How does a small protein grip a surface where greasy side chains sit among acids, bases and exposed backbone? Covering nonpolar surface is generally favorable, but a polar group pulled out of water needs a new partner. That is the problem facing a 69-residue minibinder against a YdcF family protein from Motilimonas.

Target: MTQTVDQHGQILWDFLSEESELKPASCIIVMGSIDTRTAERAAQCMLSGLAPVVVFSGNCGRNTEGLFQQTEAELFAEKAVSLGVDPSQVLIEPKATNTGENVKFAMALLAEKGIAVDSVILVHKNFATKRAYATFKQHFDGIEVMVTGPSLTYQTYPNAIISRELFLHTLVGDMQRMKLYPELGHQMALEIPSNAWQSYLALRDLGYTEQIVN

Starting binder: SVSERALAEFLRRLKEKYGVYPDLSEDGPGSSDPDLEADIRAFLASEEYKTMDPDMQSLAQRVFLRLLR

Folding the sequences together gives this model.
């Protein structure tokens, strides 16, 4: 019996998604995304008292001719403040363009501010949380790492803007990085179950390749 | 919502015309195509965008930032 596209997508979602039991941490670090549901989750964590400080990390990108007034991190921080997060608890890291830079630049900013970090909560889109964990562990030792994403499922993640097609392309790309990025030294290597890899190959062969890195 | 449909339709047209996707991945590609940039500038100047609620305007900006990487 041949598995469906959604059966493969669900397998990738389940493997790529990690959710920790959260407890108070030194800081929250929020990875960049187009999806404000990540910023909403970060706000929930701050309002629950899970950390004294939150770093929003995410690029200004290539800004052509003043087209954009704010970075991704600034837009997310603005959303979190609108939900009740105290602006004095918010730090902006506006330069990172990938998960490794999110982690490294956020940690550098915290060090510059004199904030000691014994533990961290990483907030990201659901199916990037395992990669966020692996990326942090590659670059920092001796720090307890927890990860969380919005309260979403494979079925509820797509919406009017994040189409099912875009979502599937991104799952395939993130799955490729689980294999590729440890080899490049970007992530800690994690075991990849054969069924997850086979689902990646199946979706790749069906043309879900727009986010694959060469 | 009306705002969601408008943005979704614009993004659909960009995908059709340029083959571009909003980038959910941190290291996905962007485009320096001046025609893509011009279409985005026209949308940001349009009444359709200007009447969007602030949350939807913010989402549109984040998507466009990633498309123009």
């Amino acid at each position: 019996m041949t598995q469906t596209v959604d059966q493969h997508g669900q397998i990738l979602w389940d493997f790529l998604s990690e959710e920790s039991e959260l407890k108070p941490a030194s800081c929250i670090i929020v990875m960049g995304s187009i999806d404000t549901r990540t910023a909403e989750r970060a706000a929930q964590c701050m309002l629950s008292g899970l950390a004294p400080v939150v770093v929003f990390s995410g690029n200004c990108g290539r800004n052509t001719e003043g087209l954009f007034q704010q970075t991704e991190a600034e837009l997310f921080a603005e959303k979190a403040v609108s939900l009740g997060v105290d602006p004095s608890q918010v730090l902006i890291e506006p330069k990172a363009t990938n998960t490794g830079e999110n982690v490294k630049f956020a940690m550098a900013l915290l060090a510059e501010k004199g904030i000691a970090v014994d533990s961290v909560i990483l907030v990201h889109k659901n199916f990037a949380t395992k990669r966020a964990y692996a990326t942090f562990k590659q670059h920092f030792d001796g720090i307890e790492v927890m990860v969380t994403g919005p309260s979403l499922t494979y079925q509820t993640y797509p919406n009017a803007i994040i189409s099912r097609e875009l979502f599937l392309h991104t799952l395939v790309g993130d799955m490729q990085r689980m294999k590729l990025y440890p080899e490049l030294g970007h992530q800690m290597a994690l075991e990849i179950p054969s069924n997850a890899w086979q689902s990646y190959l199946a979706l790749r062969d069906l043309g879900y390749t727009e986010q694959i890195v060469n | 919502s009306v705002s969601e449909r408008a943005l979704a339709e614009f993004l659909r047209r960009l995908k059709e015309k340029y083959g571009v996707y909003p980038d959910l991945s941190e290291d996905g590609p962007g485009s320096s195509d001046p025609d893509l940039e011009a279409d985005i500038r026209a949308f940001l100047a349009s009444e359709e965008y200007k009447t969007m609620d602030p949350d939807m305007q913010s989402l549109a900006q984040r998507v466009f930032l990633r498309l123009l990487r």

Every structure and binding effect here is computed, and none is measured. Each trial is compared with the parent sequence, the best design so far, and all swaps are in the binder.

## Trial 1: S58I

Binder S58, in helix 4, only grazes target L75. Will S58I let the binder engage the target more strongly?

Prediction: No, about as strongly. Isoleucine rests against target L75, but contacts shift elsewhere, perhaps offsetting the gain. The parent sequence stands.

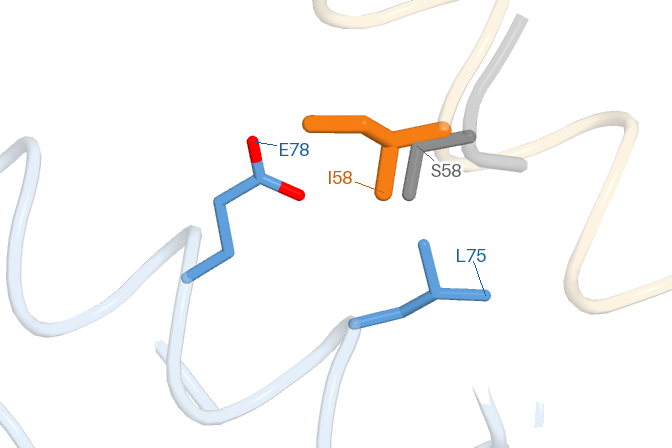
S58I beside target L75 and E78, with the old side chain gray, the new one orange and target residues blue. Dashes in these pictures mark polar contacts in a single prediction; the description keeps to bonds found in a majority of the models.

## Trial 2: S58R

The same serine, at the edge of target L75, now becomes positively charged. Does S58R leave binding intact?

Prediction: Yes, essentially untouched. Arginine meets target L75 and forms a salt bridge with E78, but binder E37, L68 and R69 lose contacts, which may cancel the benefit. The swap is dropped.

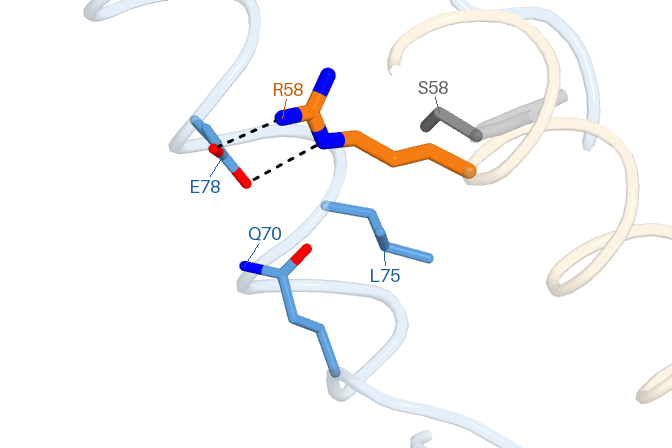
S58R with target Q70, L75 and E78.

## Trial 3: L68M

Binder L68, ending helix 4, leans on target F68. Does L68M strengthen binding?

Prediction: No, binding stays about the same. Methionine lies against target N63, T64 and L67 instead, with backbone hydrogen bonding to N63. This looks like an even trade, and leucine stays.

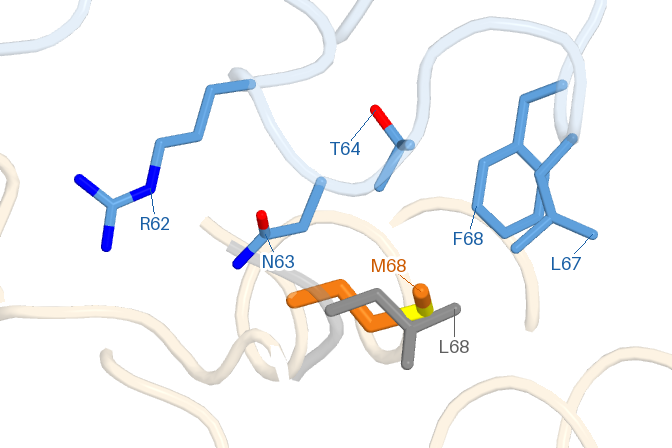
L68M with target R62, N63, T64, L67 and F68.

## Trial 4: E26Y/R62W

Binder loop residue E26 touches target N98, T99 and H124, near the like-charged E72. Binder R62, in helix 4, hydrogen-bonds to the target's I34 backbone and touches T36, L75 and F76. Is the E26Y/R62W variant a weaker or stronger partner?

Prediction: Apparently neither. Tyrosine hydrogen-bonds to target N102 and the A96 backbone, while tryptophan spreads over target S33 through T36, E72, L75 and F76. Broader contact need not help, though one swap could mask the other. Neither is kept.

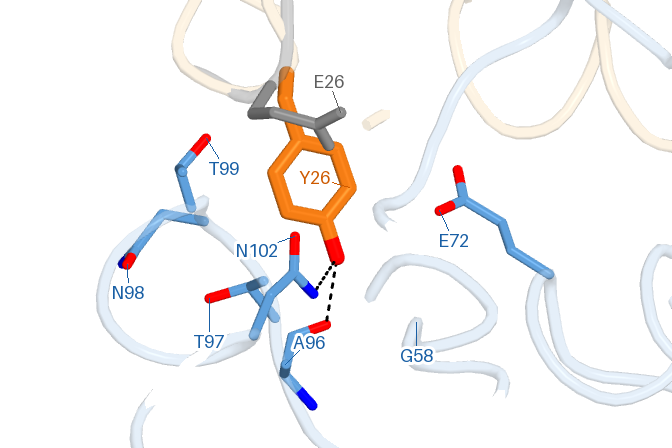
E26Y among target A96, T97, N98, T99 and N102.

## Trial 5: S25D/E26L/L36F

In the binder's loop, S25 hydrogen-bonds to target R177 and E26 to target H124. Binder L36, in helix 2, has no lasting contact. After S25D/E26L/L36F, how well does this binder bind?

Prediction: Probably less well than before. The variant cannot be placed reliably, so its contacts offer no explanation. Disturbed loop hydrogen bonds are one possibility. The parent sequence stands.

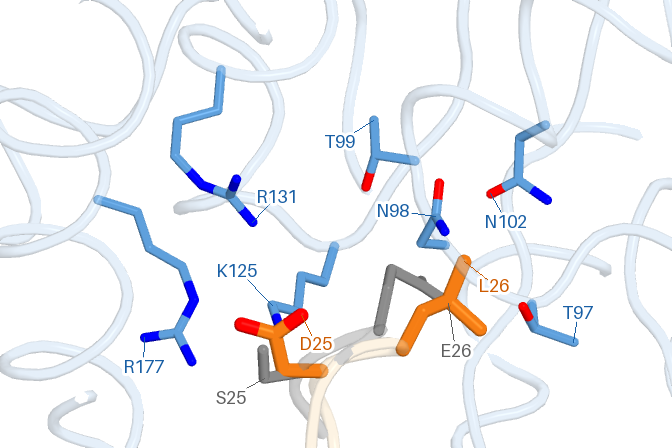
E26L and S25D near target N98, T99, K125, R131 and R177.

## Trial 6: R62L

Binder R62 still lies against target I34, T36, L75 and F76, hydrogen-bonded to the I34 backbone. With R62L, is binding tightened or loosened?

Prediction: Tightened greatly, by the look of it. Leucine nestles against target E72, L75 and F76, and binder E26 gains a hydrogen bond to target T99. Burying arginine's charge in this largely nonpolar patch probably costs more than its hydrogen bond repays. R62L enters the parent sequence.

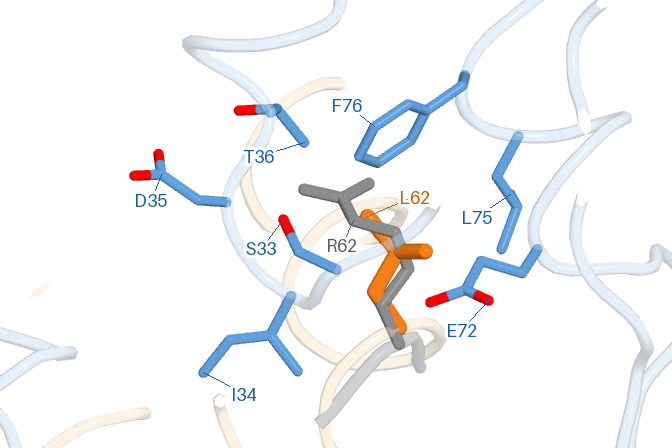
R62L among target I34, T36, E72, L75 and F76.

## Trial 7: L44I

Binder L44, in helix 2, rests on target L67. Will L44I let the binder engage the target more strongly?

Prediction: No, about as strongly. Isoleucine keeps target L67 and also reaches F68, but the two isomers seem to serve equally well. Leucine remains.

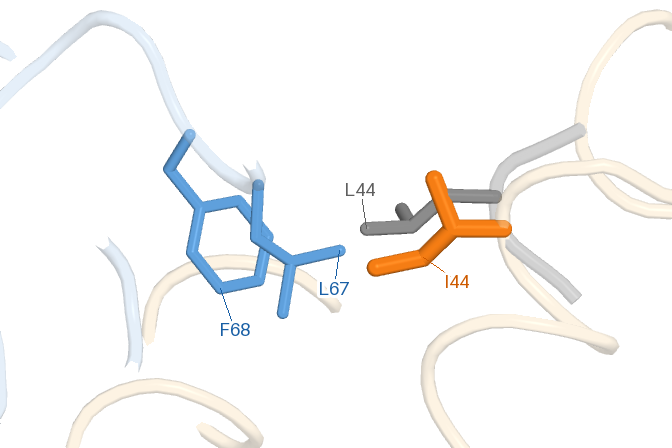
L44I beside target L67 and F68.

## Trial 8: A8W/D27V/Q61A

Binder A8, in helix 1, brushes target A160 and I161. Binder loop residue D27 makes a salt bridge with target R177 and a hydrogen bond with Y181, while binder Q61, in helix 4, touches target L75. Does A8W/D27V/Q61A leave binding intact?

Prediction: No, it impairs binding severely. No dependable bound arrangement emerges. Valine cannot reproduce aspartate's polar bonds, but the bulky tryptophan or the lost glutamine could also be responsible. All are discarded.

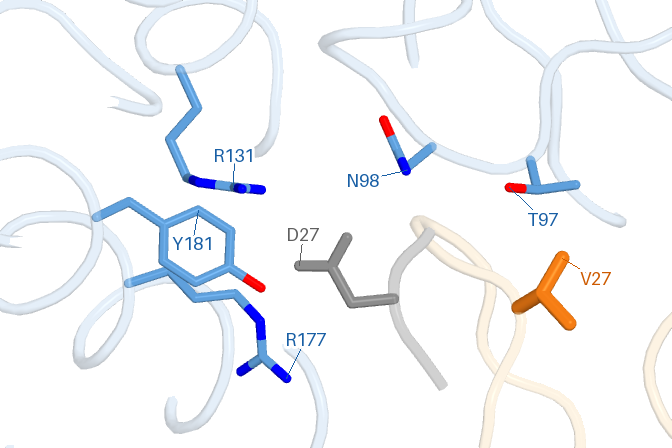
D27V, laid onto the earlier design's pose, near target R131, R177 and Y181.

## Trial 9: R66E

Binder R66, in helix 4, forms a salt bridge with target E72, hydrogen-bonds to the G32 backbone and touches S33 and I34. Does R66E strengthen binding?

Prediction: No, binding gets weaker. Glutamate still touches target I34 but puts a negative charge beside E72, probably turning attraction into repulsion. Arginine stays.

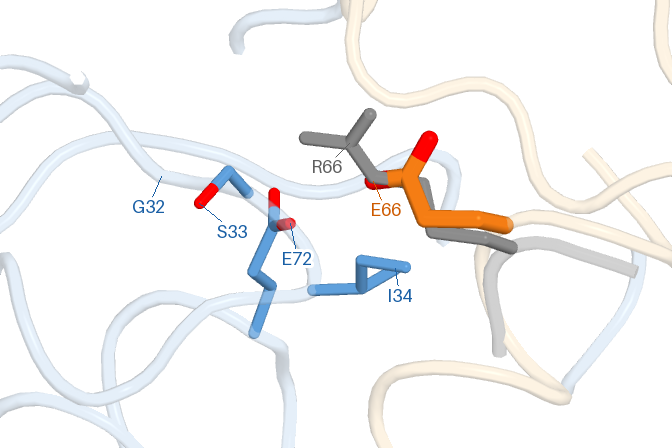
R66E with target G32, S33, I34 and E72.

## Trial 10: Y21E/D23A/S32K

In the binder's loop, Y21 hydrogen-bonds to target E165 and touches L166 and E210. Binder D23 skims target I34 and Q211, and binder S32 skims target R62. Is the Y21E/D23A/S32K variant a weaker or stronger partner?

Prediction: Stronger, it appears. Binder E21 keeps target L166, and binder S25 gains a hydrogen bond to target D174. Yet E21 and K32 approach like charges, target E210 and R62 respectively, so the contacts explain the gain poorly. All three swaps are carried forward.

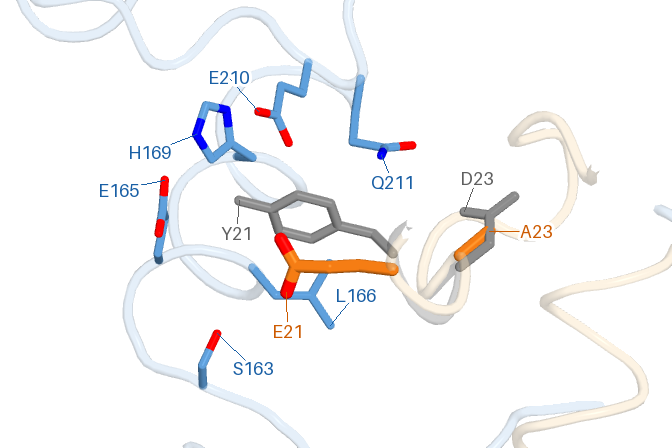
Y21E and D23A near target E165, L166, E210 and Q211.

## Trial 11: L7V/E37L

Binder L7, in helix 1, sits on target I161, and binder E37, in helix 2, lightly meets target N63, E65 and L67. After L7V/E37L, how well does this binder bind?

Prediction: Probably less well than before. Valine keeps target I161, and leucine lies against target E65 and L67. Losses elsewhere, including binder R66's hydrogen bond to target G32, suggest a less favorable seating. Neither swap is kept.

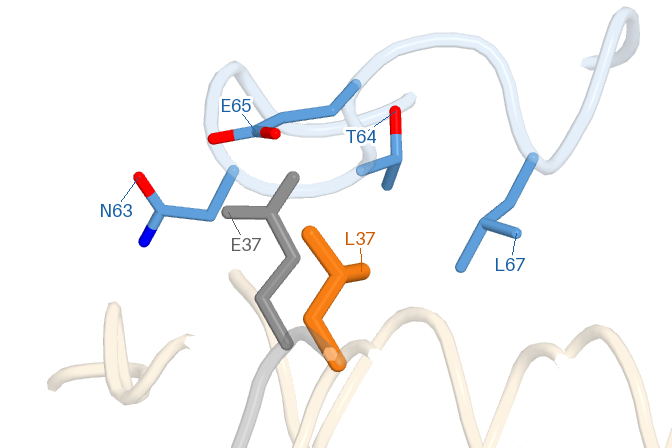
E37L with target N63, T64, E65 and L67.

## Trial 12: P54R

Binder P54, early in helix 4, makes no consistent contact with the target. With P54R, is binding tightened or loosened?

Prediction: Tightened, by the look of it. Arginine hydrogen-bonds to target Q70 and forms a salt bridge with E78. Its long side chain probably helps by reaching partners that proline cannot. P54R joins the parent sequence.

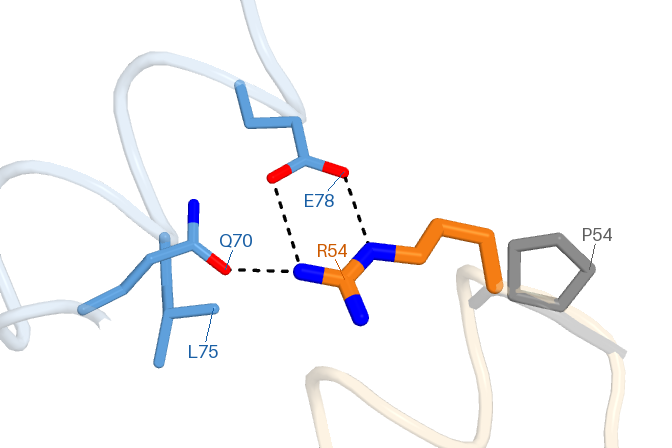
P54R with target Q70, L75 and E78.

## Trial 13: L7Y/L68K

Binder L7 and L68 cover target I161 and F68, respectively. Will L7Y/L68K let the binder engage the target more strongly?

Prediction: No, far less strongly. Both replacements keep those partners, but binder E4, S25 and L44 lose contacts. More polar side chains may suit these greasy spots poorly, though their effects cannot be separated. Both leucines stay.

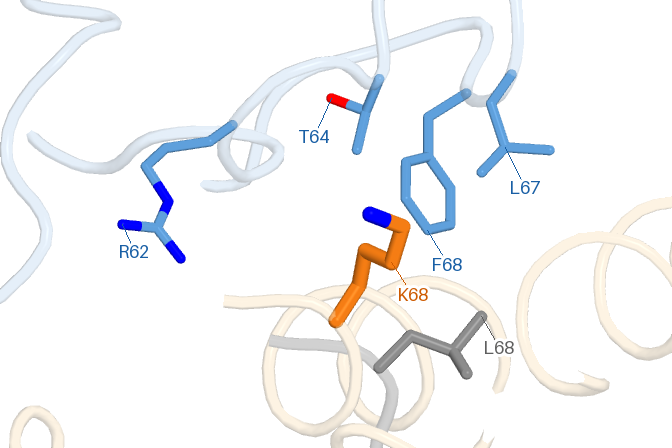
L68K near target R62, T64, L67 and F68.

## Trial 14: D55W/F64Q

In helix 4, binder D55 forms a salt bridge with target K79, and binder F64 lies against target F68. Does D55W/F64Q leave binding intact?

Prediction: No, it impairs binding greatly. Tryptophan touches target T36 and K79 without pairing charges, and glutamine finds no stable partner. Losing the salt bridge, the aromatic contact or both could account for this. The parent sequence is unchanged.

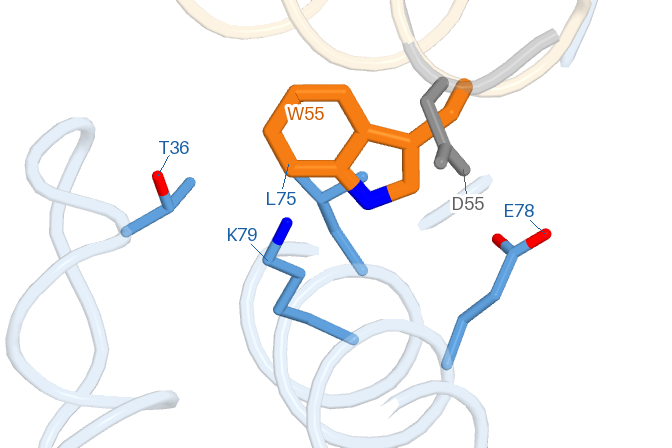
D55W, with the old binder laid onto the new pose, near target T36, L75, E78 and K79.

## Trial 15: L11I/L65M

Binder L11, in helix 1, touches target I161, and binder L65, in helix 4, touches target C60, F68 and E72. Does L11I/L65M strengthen binding?

Prediction: Yes, it strengthens binding. Isoleucine stays on target I161, methionine fits against target C60, F68 and T71, and binder E21 and P22 settle onto target L166. A better nonpolar fit is plausible, but neither swap can claim it alone. Both are kept.

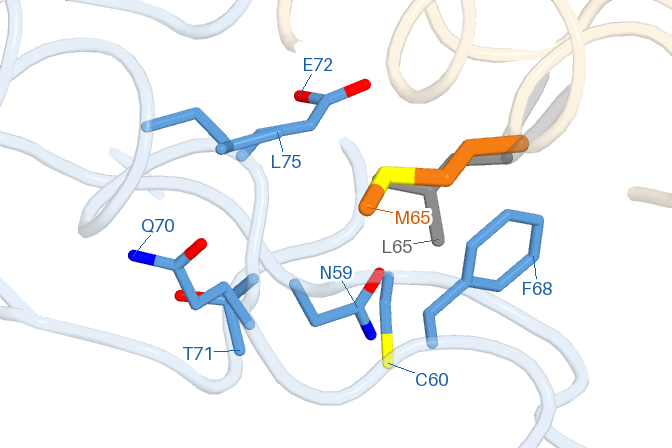
L65M among target C60, F68, T71, E72 and L75.

## Trial 16: K32S/L62F

Binder K32 touches the like-charged target R62, while binder L62 is surrounded by target I34, D35, E72, L75 and F76. Is the K32S/L62F variant a weaker or stronger partner?

Prediction: Much weaker, it appears. Serine hardly reaches target R62, and phenylalanine keeps leucine's neighbors while adding target T36. The contacts show no obvious penalty. The ring may crowd the site, which would fit tryptophan's lack of benefit in trial 4, but neither aromatic swap is tested alone. Both swaps are dropped.

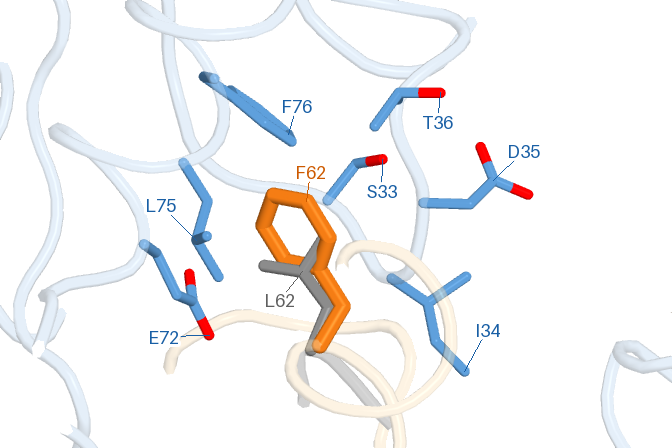
L62F among target I34, D35, T36, E72, L75 and F76.

## Trial 17: L59M

Binder L59, in helix 4, touches target D35. After L59M, how well does this binder bind?

Prediction: Probably about as well as before. Methionine meets target I161 instead, seemingly exchanging one modest contact for another. Leucine is retained.

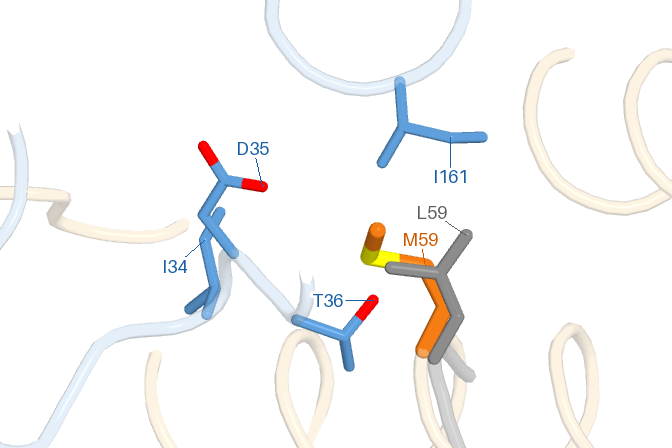
L59M with target I34, D35, T36 and I161.

## Trial 18: S58I/V63N

In helix 4, binder S58 grazes target L75 and E78, and binder V63 rests on target I34. With S58I/V63N, is binding tightened or loosened?

Prediction: Tightened, by the look of it. Isoleucine lies against target L75 and E78, and asparagine hydrogen-bonds to the target's I34 backbone. S58I alone makes little difference in trial 1, which hints that satisfying this backbone with a neutral side chain matters, although the parent sequence has since changed. Both swaps are kept.

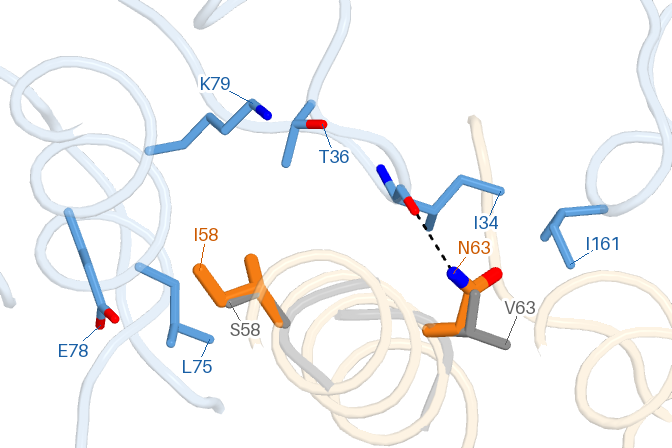
S58I and V63N near target I34, T36, L75 and E78.

## What the target asks of a binder

The best design overall carries L11I/Y21E/D23A/S32K/P54R/S58I/R62L/V63N/L65M. It is predicted to bind far better than the starting binder, with a confidently modelled interface.

Final binder: SVSERALAEFIRRLKEKYGVEPALSEDGPGSKDPDLEADIRAFLASEEYKTMDRDMQILAQLNFMRLLR

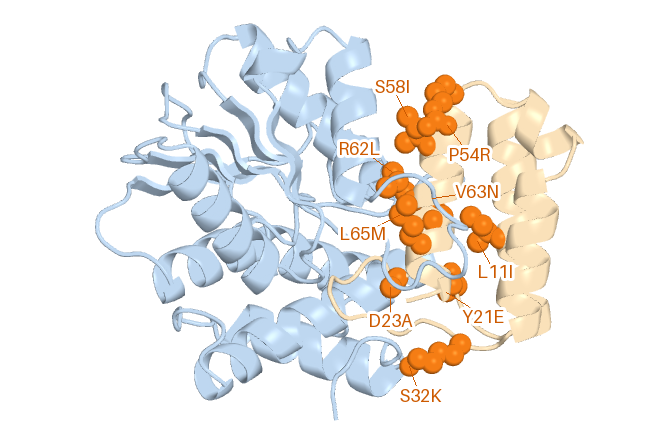
The final complex, with the target pale blue, the binder pale orange and side chains that differ from the start as orange spheres.

The predictions favor an interface built around helix 4. The clearest preference is for leucine at binder position 62, against target I34, L75 and F76. Around it, the favored design sets nonpolar F64, M65 and L68 against target F68, I58 against target L75, and a neutral hydrogen-bonding side chain, N63, at the target's I34 backbone. Matched charges flank this core, pairing binder R54, D55 and R66 with target E78, K79 and E72, respectively.

Elsewhere, that design keeps binder L7 on target I161 and binder L24, never varied, among target I34, F127, I162 and L166. Its loop acids have polar partners: binder E26 meets target T99 and R131, and binder D27 meets target R177 and Y181.

The predictions argue directly against arginine at binder position 62 and glutamate at 66. More tentatively, since these swaps come in groups, they discourage an aromatic ring at 62, nonpolar replacements for the acids at 26, 27 and 55, and polar replacements at 7, 64 and 68. Similar nonpolar residues at 44, 59 and 68 leave predicted binding about the same, so added contact alone is no reason to expect a gain.